User: The target is a YwgA family protein from Bacillaceae.

Target sequence: MLNDHLNVMALFSMSGEVVGRKKLQKMVYIAKHLGFPFNERYHFHRYGPYSDELTVRLEELCNLGFLEEYEEDKGHYAQYRYILSSRGEDFLKMYRSPLSVYGPLCNSLNTQSSRFLELLSTIIYFEGLEKRKRDDKIRQLKKKQNYTELDFKEAYTYLKELEQHKPTVM

Starting minibinder: MDLEEVKREVLRELGDESDEVVLNVPLALLFLAVMKDEEEQDNFVRTMAGTPLSRLVRKSVRVYRRYKREDERRRR

The two are predicted to dock like this:
Amino acid sequence: MLNDHLNVMALFSMSGEVVGRKKLQKMVYIAKHLGFPFNERYHFHRYGPYSDELTVRLEELCNLGFLEEYEEDKGHYAQYRYILSSRGEDFLKMYRSPLSVYGPLCNSLNTQSSRFLELLSTIIYFEGLEKRKRDDKIRQLKKKQNYTELDFKEAYTYLKELEQHKPTVM
Amino acid sequence: MDLEEVKREVLRELGDESDEVVLNVPLALLFLAVMKDEEEQDNFVRTMAGTPLSRLVRKSVRVYRRYKREDERRRR
């Protein structure tokens, strides 16, 4: 529905430019977990939680001129940058989105690395498991990432902070 | 232009669409309000053609254009 397009535009309005498709996927997943009203469905993927529906939404927004995608050549790989267009900004000025309460969340998530958000999103995905079993499963599934005990400690501390400051007004 | 009247006309043309779909009419009209010309409005129709909103978008564009042409005549 068009409200889904609005939600994605609002995320960019509050977070600013997002660098990396994988990072964006994790930002939306984590924001959704914390109450941002995203409807995009996520599956557990090779790179953690991923939504094909979000990918389609981004393509639609770019095609309609509400979102801009820029490709940067980093030598051995391409990096994609996403920013709300002037049309997207104009639309949000007229709409006056109630999602502004998520501004601090979106901004905070965008300051984090893609690697850190991958760990955090994977912790969230397996939250139904006991912590010990969850952490062991993540180490097994993500062994190439070489997550340390410090990585886990930082992720749990950050998640606790986000949950304590979770927006409650909509 | 009176967007409330445009909305009412679109709702009349949609008939028995679900409440979930009908709630998109105000947003569709806001999207149209920031588009520069009819080519961009046609692109909106094409972009949404494969979605559950296809009929809503087509009707919204058609009604919006009618009212915009009427509004332009009154401003002369």
């Amino acid at each position: 529905m068009l409200n889904d397009h609005l939600n994605v535009m609002a995320l960019f309005s509050m977070s600013g430019e997002v660098v990396g498709r994988k990072k964006l996927q994790k930002m939306v997943y984590i924001a959704k977990h914390l109450g941002f009203p995203f409807n995009e469905r996520y599956h557990f993927h090779r790179y953690g939680p991923y939504s094909d529906e979000l990918t389609v939404r981004l393509e639609e927004l770019c095609n309609l001129g509400f979102l801009e995608e820029y490709e940067e050549d980093k030598g051995h790989y391409a990096q994609y940058r996403y920013i709300l267009s002037s049309r997207g900004e104009d639309f949000l000025k007229m709409y006056r989105s109630p999602l502004s309460v998520y501004g601090p969340l979106c901004n905070s998530l965008n300051t984090q690395s893609s690697r850190f958000l991958e760990l955090l999103s994977t912790i969230i995905y397996f939250e139904g498991l006991e912590k010990r079993k969850r952490d062991d499963k993540i180490r097994q599934l993500k062994k190439k990432q070489n997550y340390t005990e410090l990585d886990f400690k930082e992720a749990y501390t950050y998640l606790k902070e986000l949950e304590q400051h979770k927006p409650t007004v909509m | 232009m009176d967007l409330e009247e445009v909305k009412r006309e679109v709702l009349r043309e949609l008939g028995d669409e679900s409440d979930e779909v009908v709630l998109n009419v105000p947003l569709a009209l806001l999207f149209l309000a920031v588009m520069k010309d009819e080519e961009e409005q046609d692109n909106f129709v094409r972009t949404m053609a494969g979605t559950p909103l296809s009929r809503l978008v087509r009707k919204s564009v058609r009604v919006y254009r009618r009212y915009k042409r009427e509004d332009e005549r009154r401003r002369r």

All structures and binding effects here are computed predictions, not measurements. What does the first step, A28F + K36E + T51A, do to the binder?

Model: It is expected to hurt badly. In binder helix 2, Phe28 presses against target Leu2, which alanine only grazed. The loop edits remove faint contacts with target Arg87 and Glu60, and binder Asn43 loses its hydrogen bond to the target backbone. The ring may crowd the interface, but its effect is not isolated.

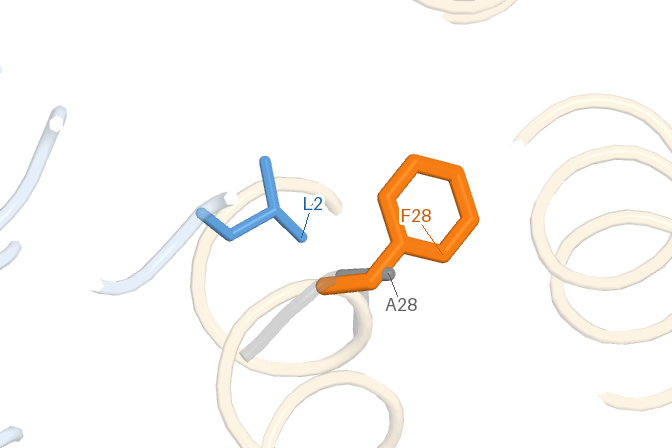
A28F beside target Leu2, with the old side chain gray, the new one orange and target residues blue. Throughout, dashed lines are the polar contacts of just the one model drawn; a bond that most other predictions lack is treated as absent in the text.

User: What about N24D + M48F + S60A?

Model: This is predicted to be beneficial and becomes the baseline. In helix 2, Asp24 keeps asparagine's hydrogen bond to the backbone of target Leu2 and adds one to that of Asn3; a carboxylate suits the exposed amides where a helix begins. In helix 3, Phe48 lies against target Leu2, His5, Glu60 and Leu64, where methionine hardly reached Leu2 and His5. Binder position 60 stays off the interface. Either gain could be responsible.

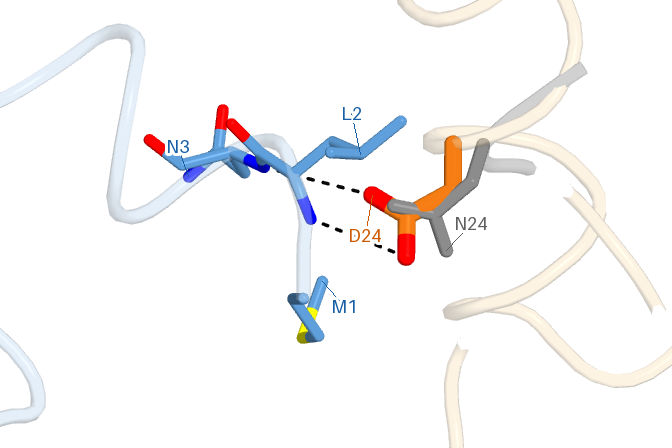
N24D with target Met1, Leu2 and Asn3.

User: And E20D + L27Q + E40P?

Model: That scores far below the baseline. In helix 2, Asp20 still meets target Met1, but polar Gln27 gives up leucine's contacts with Asn3 and Tyr95, keeping Leu2 and adding Leu6. Pro40 touches target Arg87 without glutamate's salt bridge, and may also strain helix 3.

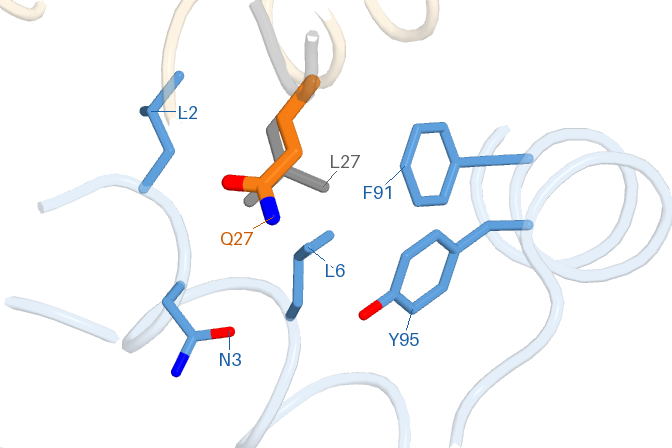
L27Q among target Leu2, Asn3, Leu6, Phe91 and Tyr95.

User: How does A28I + L30I + F44Y fare?

Model: It is predicted to be strongly deleterious. Ile28 leans on target Leu2, Ile30 in the same helix retains Phe91, Met94 and Tyr95, and Tyr44 in helix 3 retains Leu64. Yet binder Asp24, Phe31 and Asn43 all lose contacts, suggesting that the new shapes shift the fit.

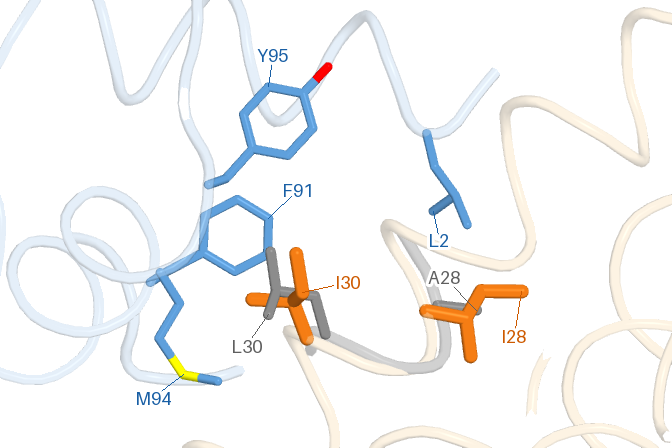
L30I and A28I with target Leu2, Phe91, Met94 and Tyr95.

User: What happens with E20D + D24Y + L53R?

Model: The design falls far below the baseline. Asp20 lets go of target Met1. Tyr24 bonds to the Met1 backbone but forfeits aspartate's bonds to Leu2 and Asn3. In helix 4, Arg53 keeps Met1 and loses Leu2, plausibly because a charged group is a poor partner for leucine.

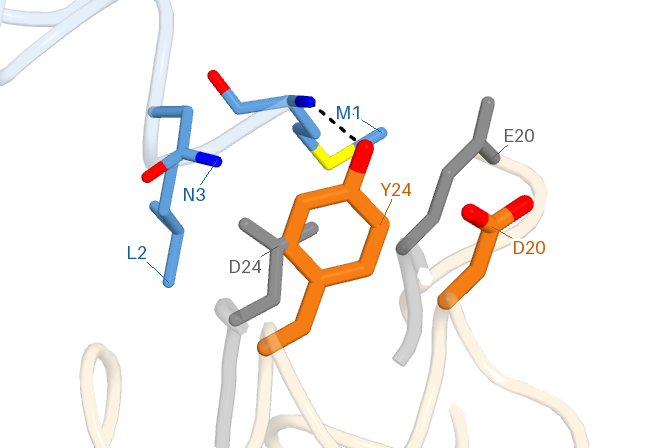
D24Y and E20D near target Met1, Leu2 and Asn3.

User: And L27Y + L30F + N43D?

Model: These are expected to hurt a great deal. Tyr27 adds target Leu6 and a hydrogen bond to Asn3, but Phe30 loses Met94. In helix 3, Asp43 drops the bond to the backbone of target Asn63, perhaps because it lacks asparagine's donor group. Binder Thr47 loses its bond to Asn63 too.

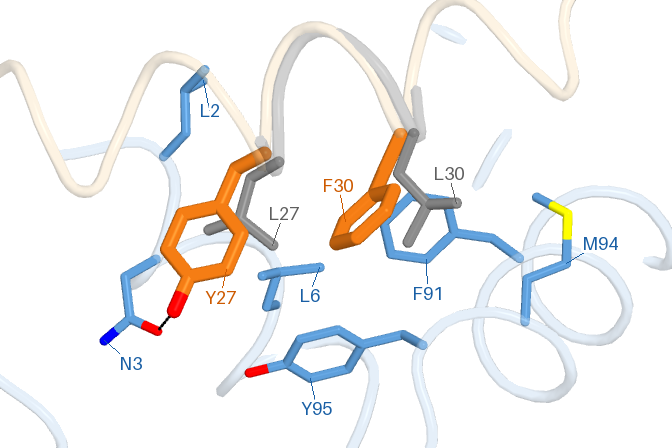
L27Y and L30F with target Leu2, Asn3, Leu6, Phe91, Met94 and Tyr95.

User: What does L23G + A28L + E40F do?

Model: It scores far below the baseline. Gly23 removes a faint contact with target Met1 and may loosen helix 2, while Leu28 reaches Leu2 as binder Phe31 loses it. Phe40 rests against target Phe66 and Arg87, but cannot pair with the arginine's charge as glutamate does.

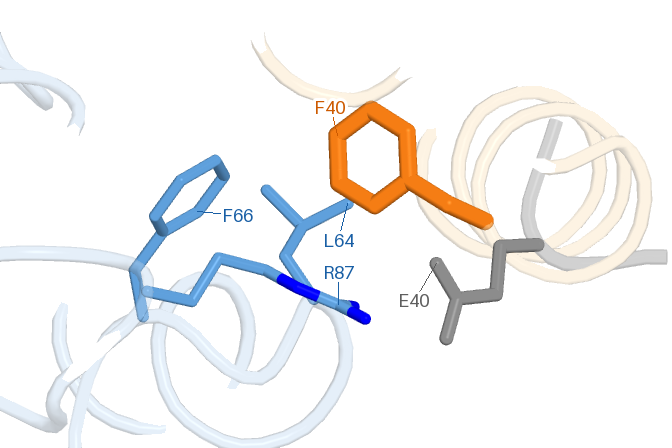
E40F near target Leu64, Phe66 and Arg87.

User: How about L27F + F48E?

Model: The pair is predicted to be highly deleterious. Phe27 keeps leucine's partners and adds target Leu6. Glu48 hydrogen-bonds to target His5, but abandons the ring's nonpolar contacts and brings a negative charge close to target Glu60, a likely source of repulsion.

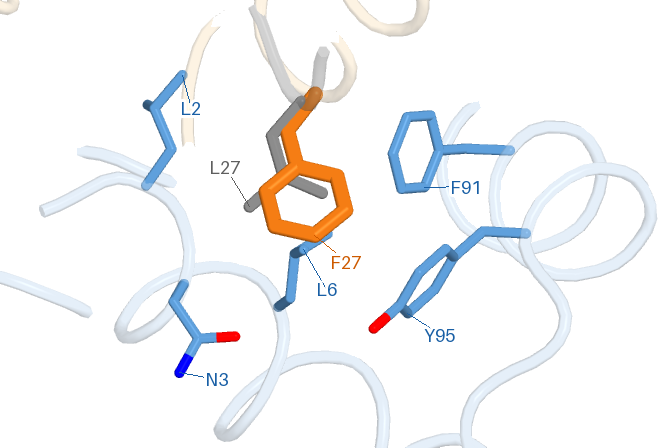
L27F with target Leu2, Asn3, Leu6, Phe91 and Tyr95.

User: And D24R + F31Y + V34T?

Model: A large drop below the baseline is predicted. Arg24 loses both backbone hydrogen bonds and only skims target Met1 and Leu2. Farther along helix 2, Tyr31 loses target Met9, and Thr34 trades Phe66, Arg87 and Asp90 for Phe91. Both add hydroxyls to a largely oily patch, which may be costly.

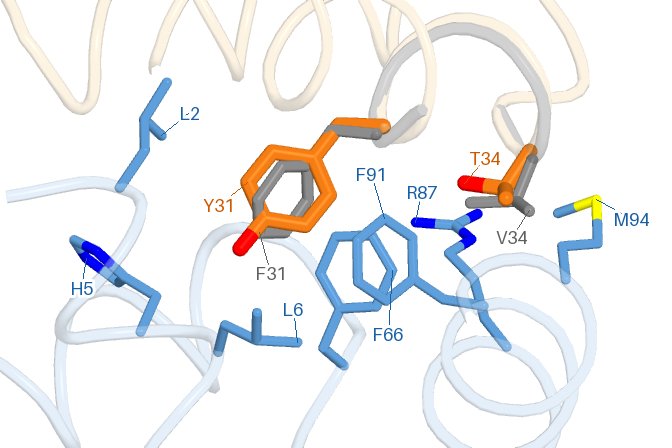
F31Y and V34T among target Leu2, His5, Leu6, Phe66, Arg87, Phe91 and Met94.

User: What about A28L + L56S?

Model: This is expected to hurt. Leu28 contacts target Leu2, while Ser56 in helix 4 gives up a light touch on it. Binder Asp24 loses its bond to the Leu2 backbone. Every enlargement of Ala28 so far accompanies a loss, suggesting limited room, though none is tested alone.

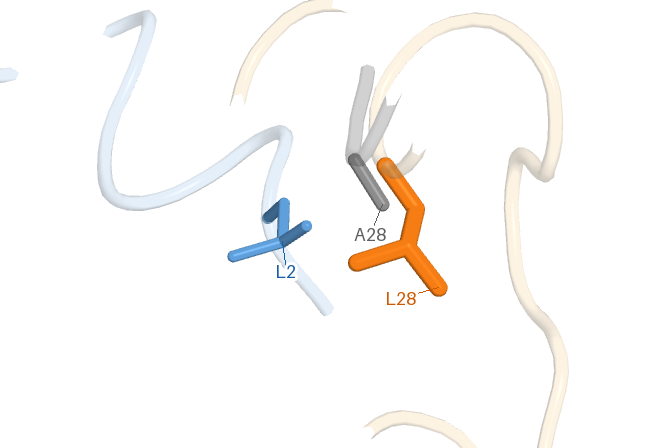
A28L beside target Leu2.

User: How does E20K + F31Y + F48M compare?

Model: It scores below the baseline. Tyr31 keeps phenylalanine's partners this time and bonds to the backbone of target Leu2. However, Lys20 leaves target Met1, and Met48 holds only His5, consistent with the ring at 48 filling its site better.

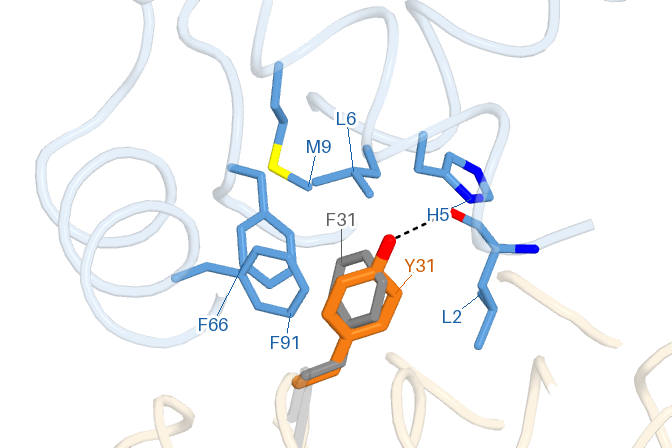
F31Y with target Leu2, His5, Leu6, Met9, Phe66 and Phe91.

User: And E20Q + F31M?

Model: This is expected to help, and both edits carry into the new baseline. Gln20 sheds a charge and still touches target Met1. Met31 retains target Leu2, Phe66 and Phe91 but loses Met9. The contacts don't explain the gain; flexible methionine might settle more easily here, or the glutamine might be responsible.

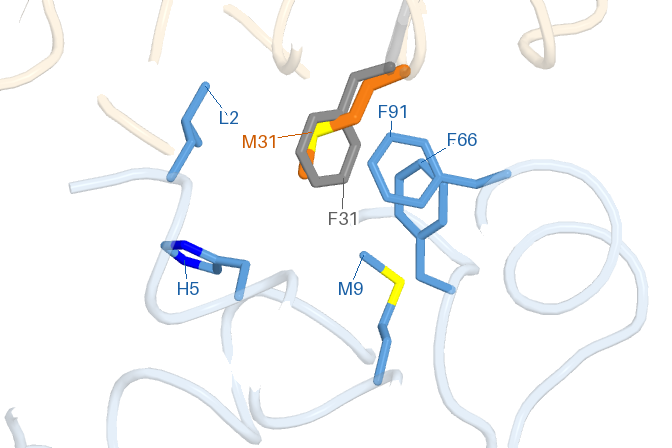
F31M among target Leu2, His5, Met9, Phe66 and Phe91.

User: What comes of Q20F + L53Y?

Model: It scores far below the new baseline. Phe20 keeps target Met1, and Tyr53 adds His5 to leucine's Met1 and Leu2. Meanwhile binder Met31 loses Leu2 and Val34 loses Met94, so the added bulk may displace helix 2.

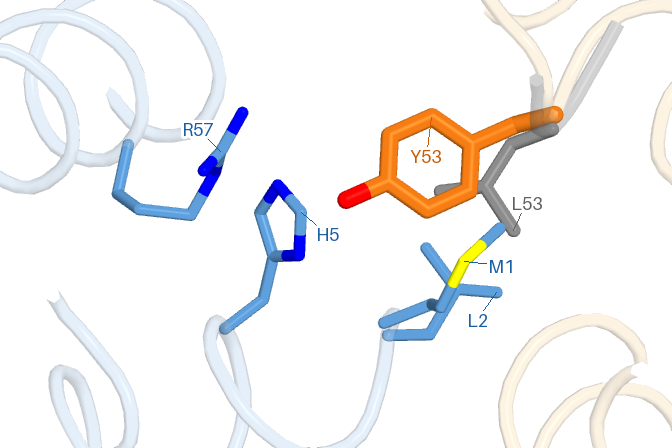
L53Y near target Met1, Leu2, His5 and Arg57.

User: And N43S + F48Y?

Model: They are predicted to be strongly deleterious. The shorter Ser43 loses the bond to the backbone of target Asn63. Tyr48 gains a hydrogen bond to target His5 but no longer touches Glu60. Either change could unsettle helix 3 against the target.

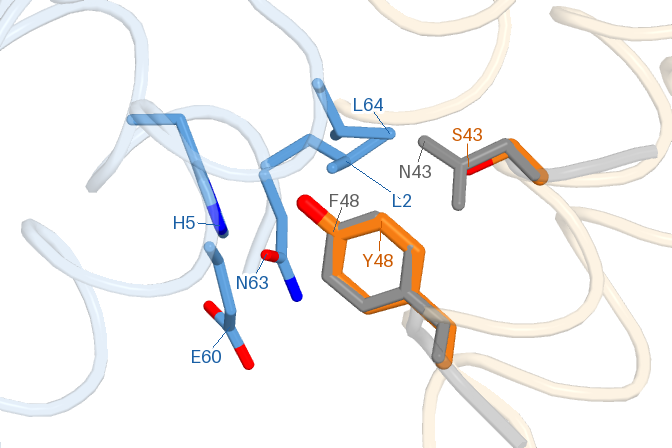
F48Y and N43S with target Leu2, His5, Glu60, Asn63 and Leu64.

User: What does M31I + E40Y do?

Model: It is expected to hurt severely. Branched Ile31 has the same partners as methionine, while Tyr40 replaces the salt bridge to target Arg87 with simple contact. Binder Asp24 and Thr47 also lose hydrogen bonds, to target Asn3 and Asn63 respectively.

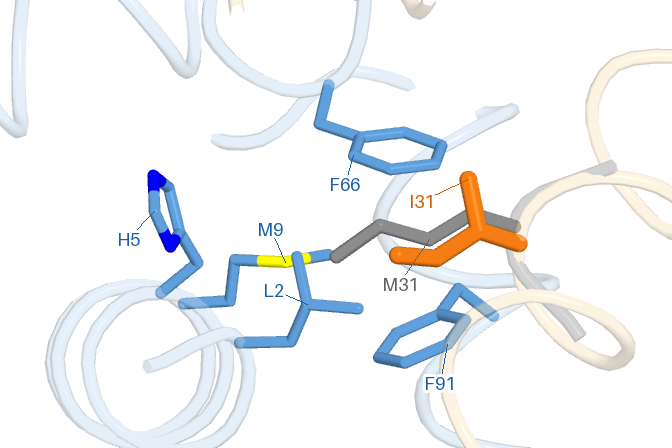
M31I among target Leu2, His5, Met9, Phe66 and Phe91.

User: How about Q20L + M31L?

Model: The result scores far below the baseline. Both leucines keep their predecessors' partners, but binder Asp24 loses its bond to target Asn3, and Phe48 slips from target Glu60. These shifts don't clearly explain so large a drop, though side-chain shape at 31 may matter.

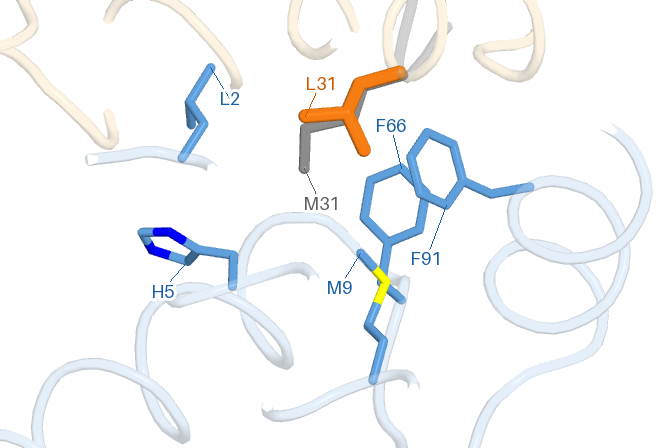
M31L with target Leu2, His5, Met9, Phe66 and Phe91.

User: And L30G + V45A?

Model: This is predicted to be neutral, so the baseline stays. Gly30 only brushes target Phe91, Met94 and Tyr95, which leucine covered, and position 45 in helix 3 remains off the interface. A new hydrogen bond from the backbone of binder Pro26 to target Tyr95 may compensate.

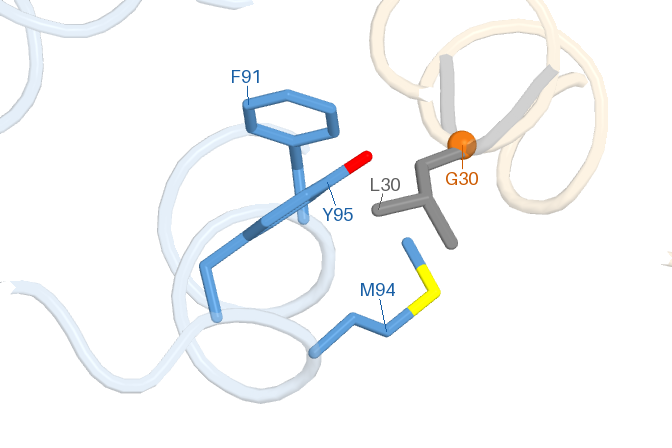
L30G near target Phe91, Met94 and Tyr95.

User: Which design is best overall, and what does this target want?

Model: The best carries E20Q + N24D + F31M + M48F + S60A. It scores far above the start, with a confidently predicted interface.

Final sequence: MDLEEVKREVLRELGDESDQVVLDVPLALLMLAVMKDEEEQDNFVRTFAGTPLSRLVRKAVRVYRRYKREDERRRR

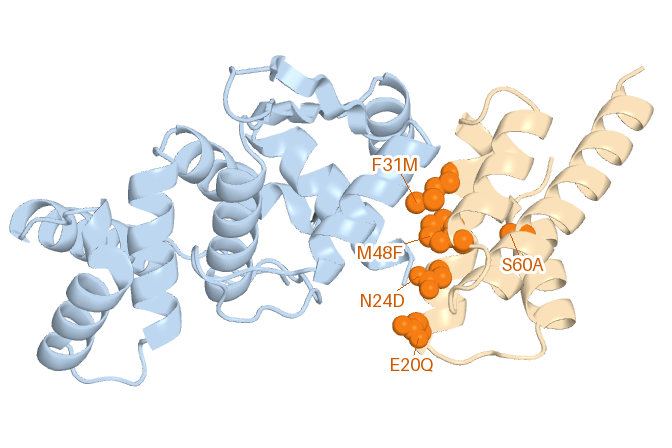
The final complex, with the target pale blue, the binder pale orange and side chains that differ from the start as orange spheres.

The predictions favor a nonpolar surface around target Leu2, formed by binder Leu27, Met31, Phe48 and Leu53. Met31 and Val34 extend it over target Phe66 and Phe91, while Phe44 and Phe48 cover Leu64. Binder Leu30 appears more dispensable.

Around that surface, they favor specific polar partners: Asp24 for the backbone of target Leu2 and Asn3, Asn43 and Thr47 for Asn63, and Glu40 for Arg87, with Gln20 beside Met1.

Because edits come in groups, the cautions are tentative. The predictions disfavor enlarging binder Ala28, placing a negative charge at 48 near target Glu60, losing the salt bridge at 40, branching at 31, and adding rings at 27 or 53 for the sake of extra contacts.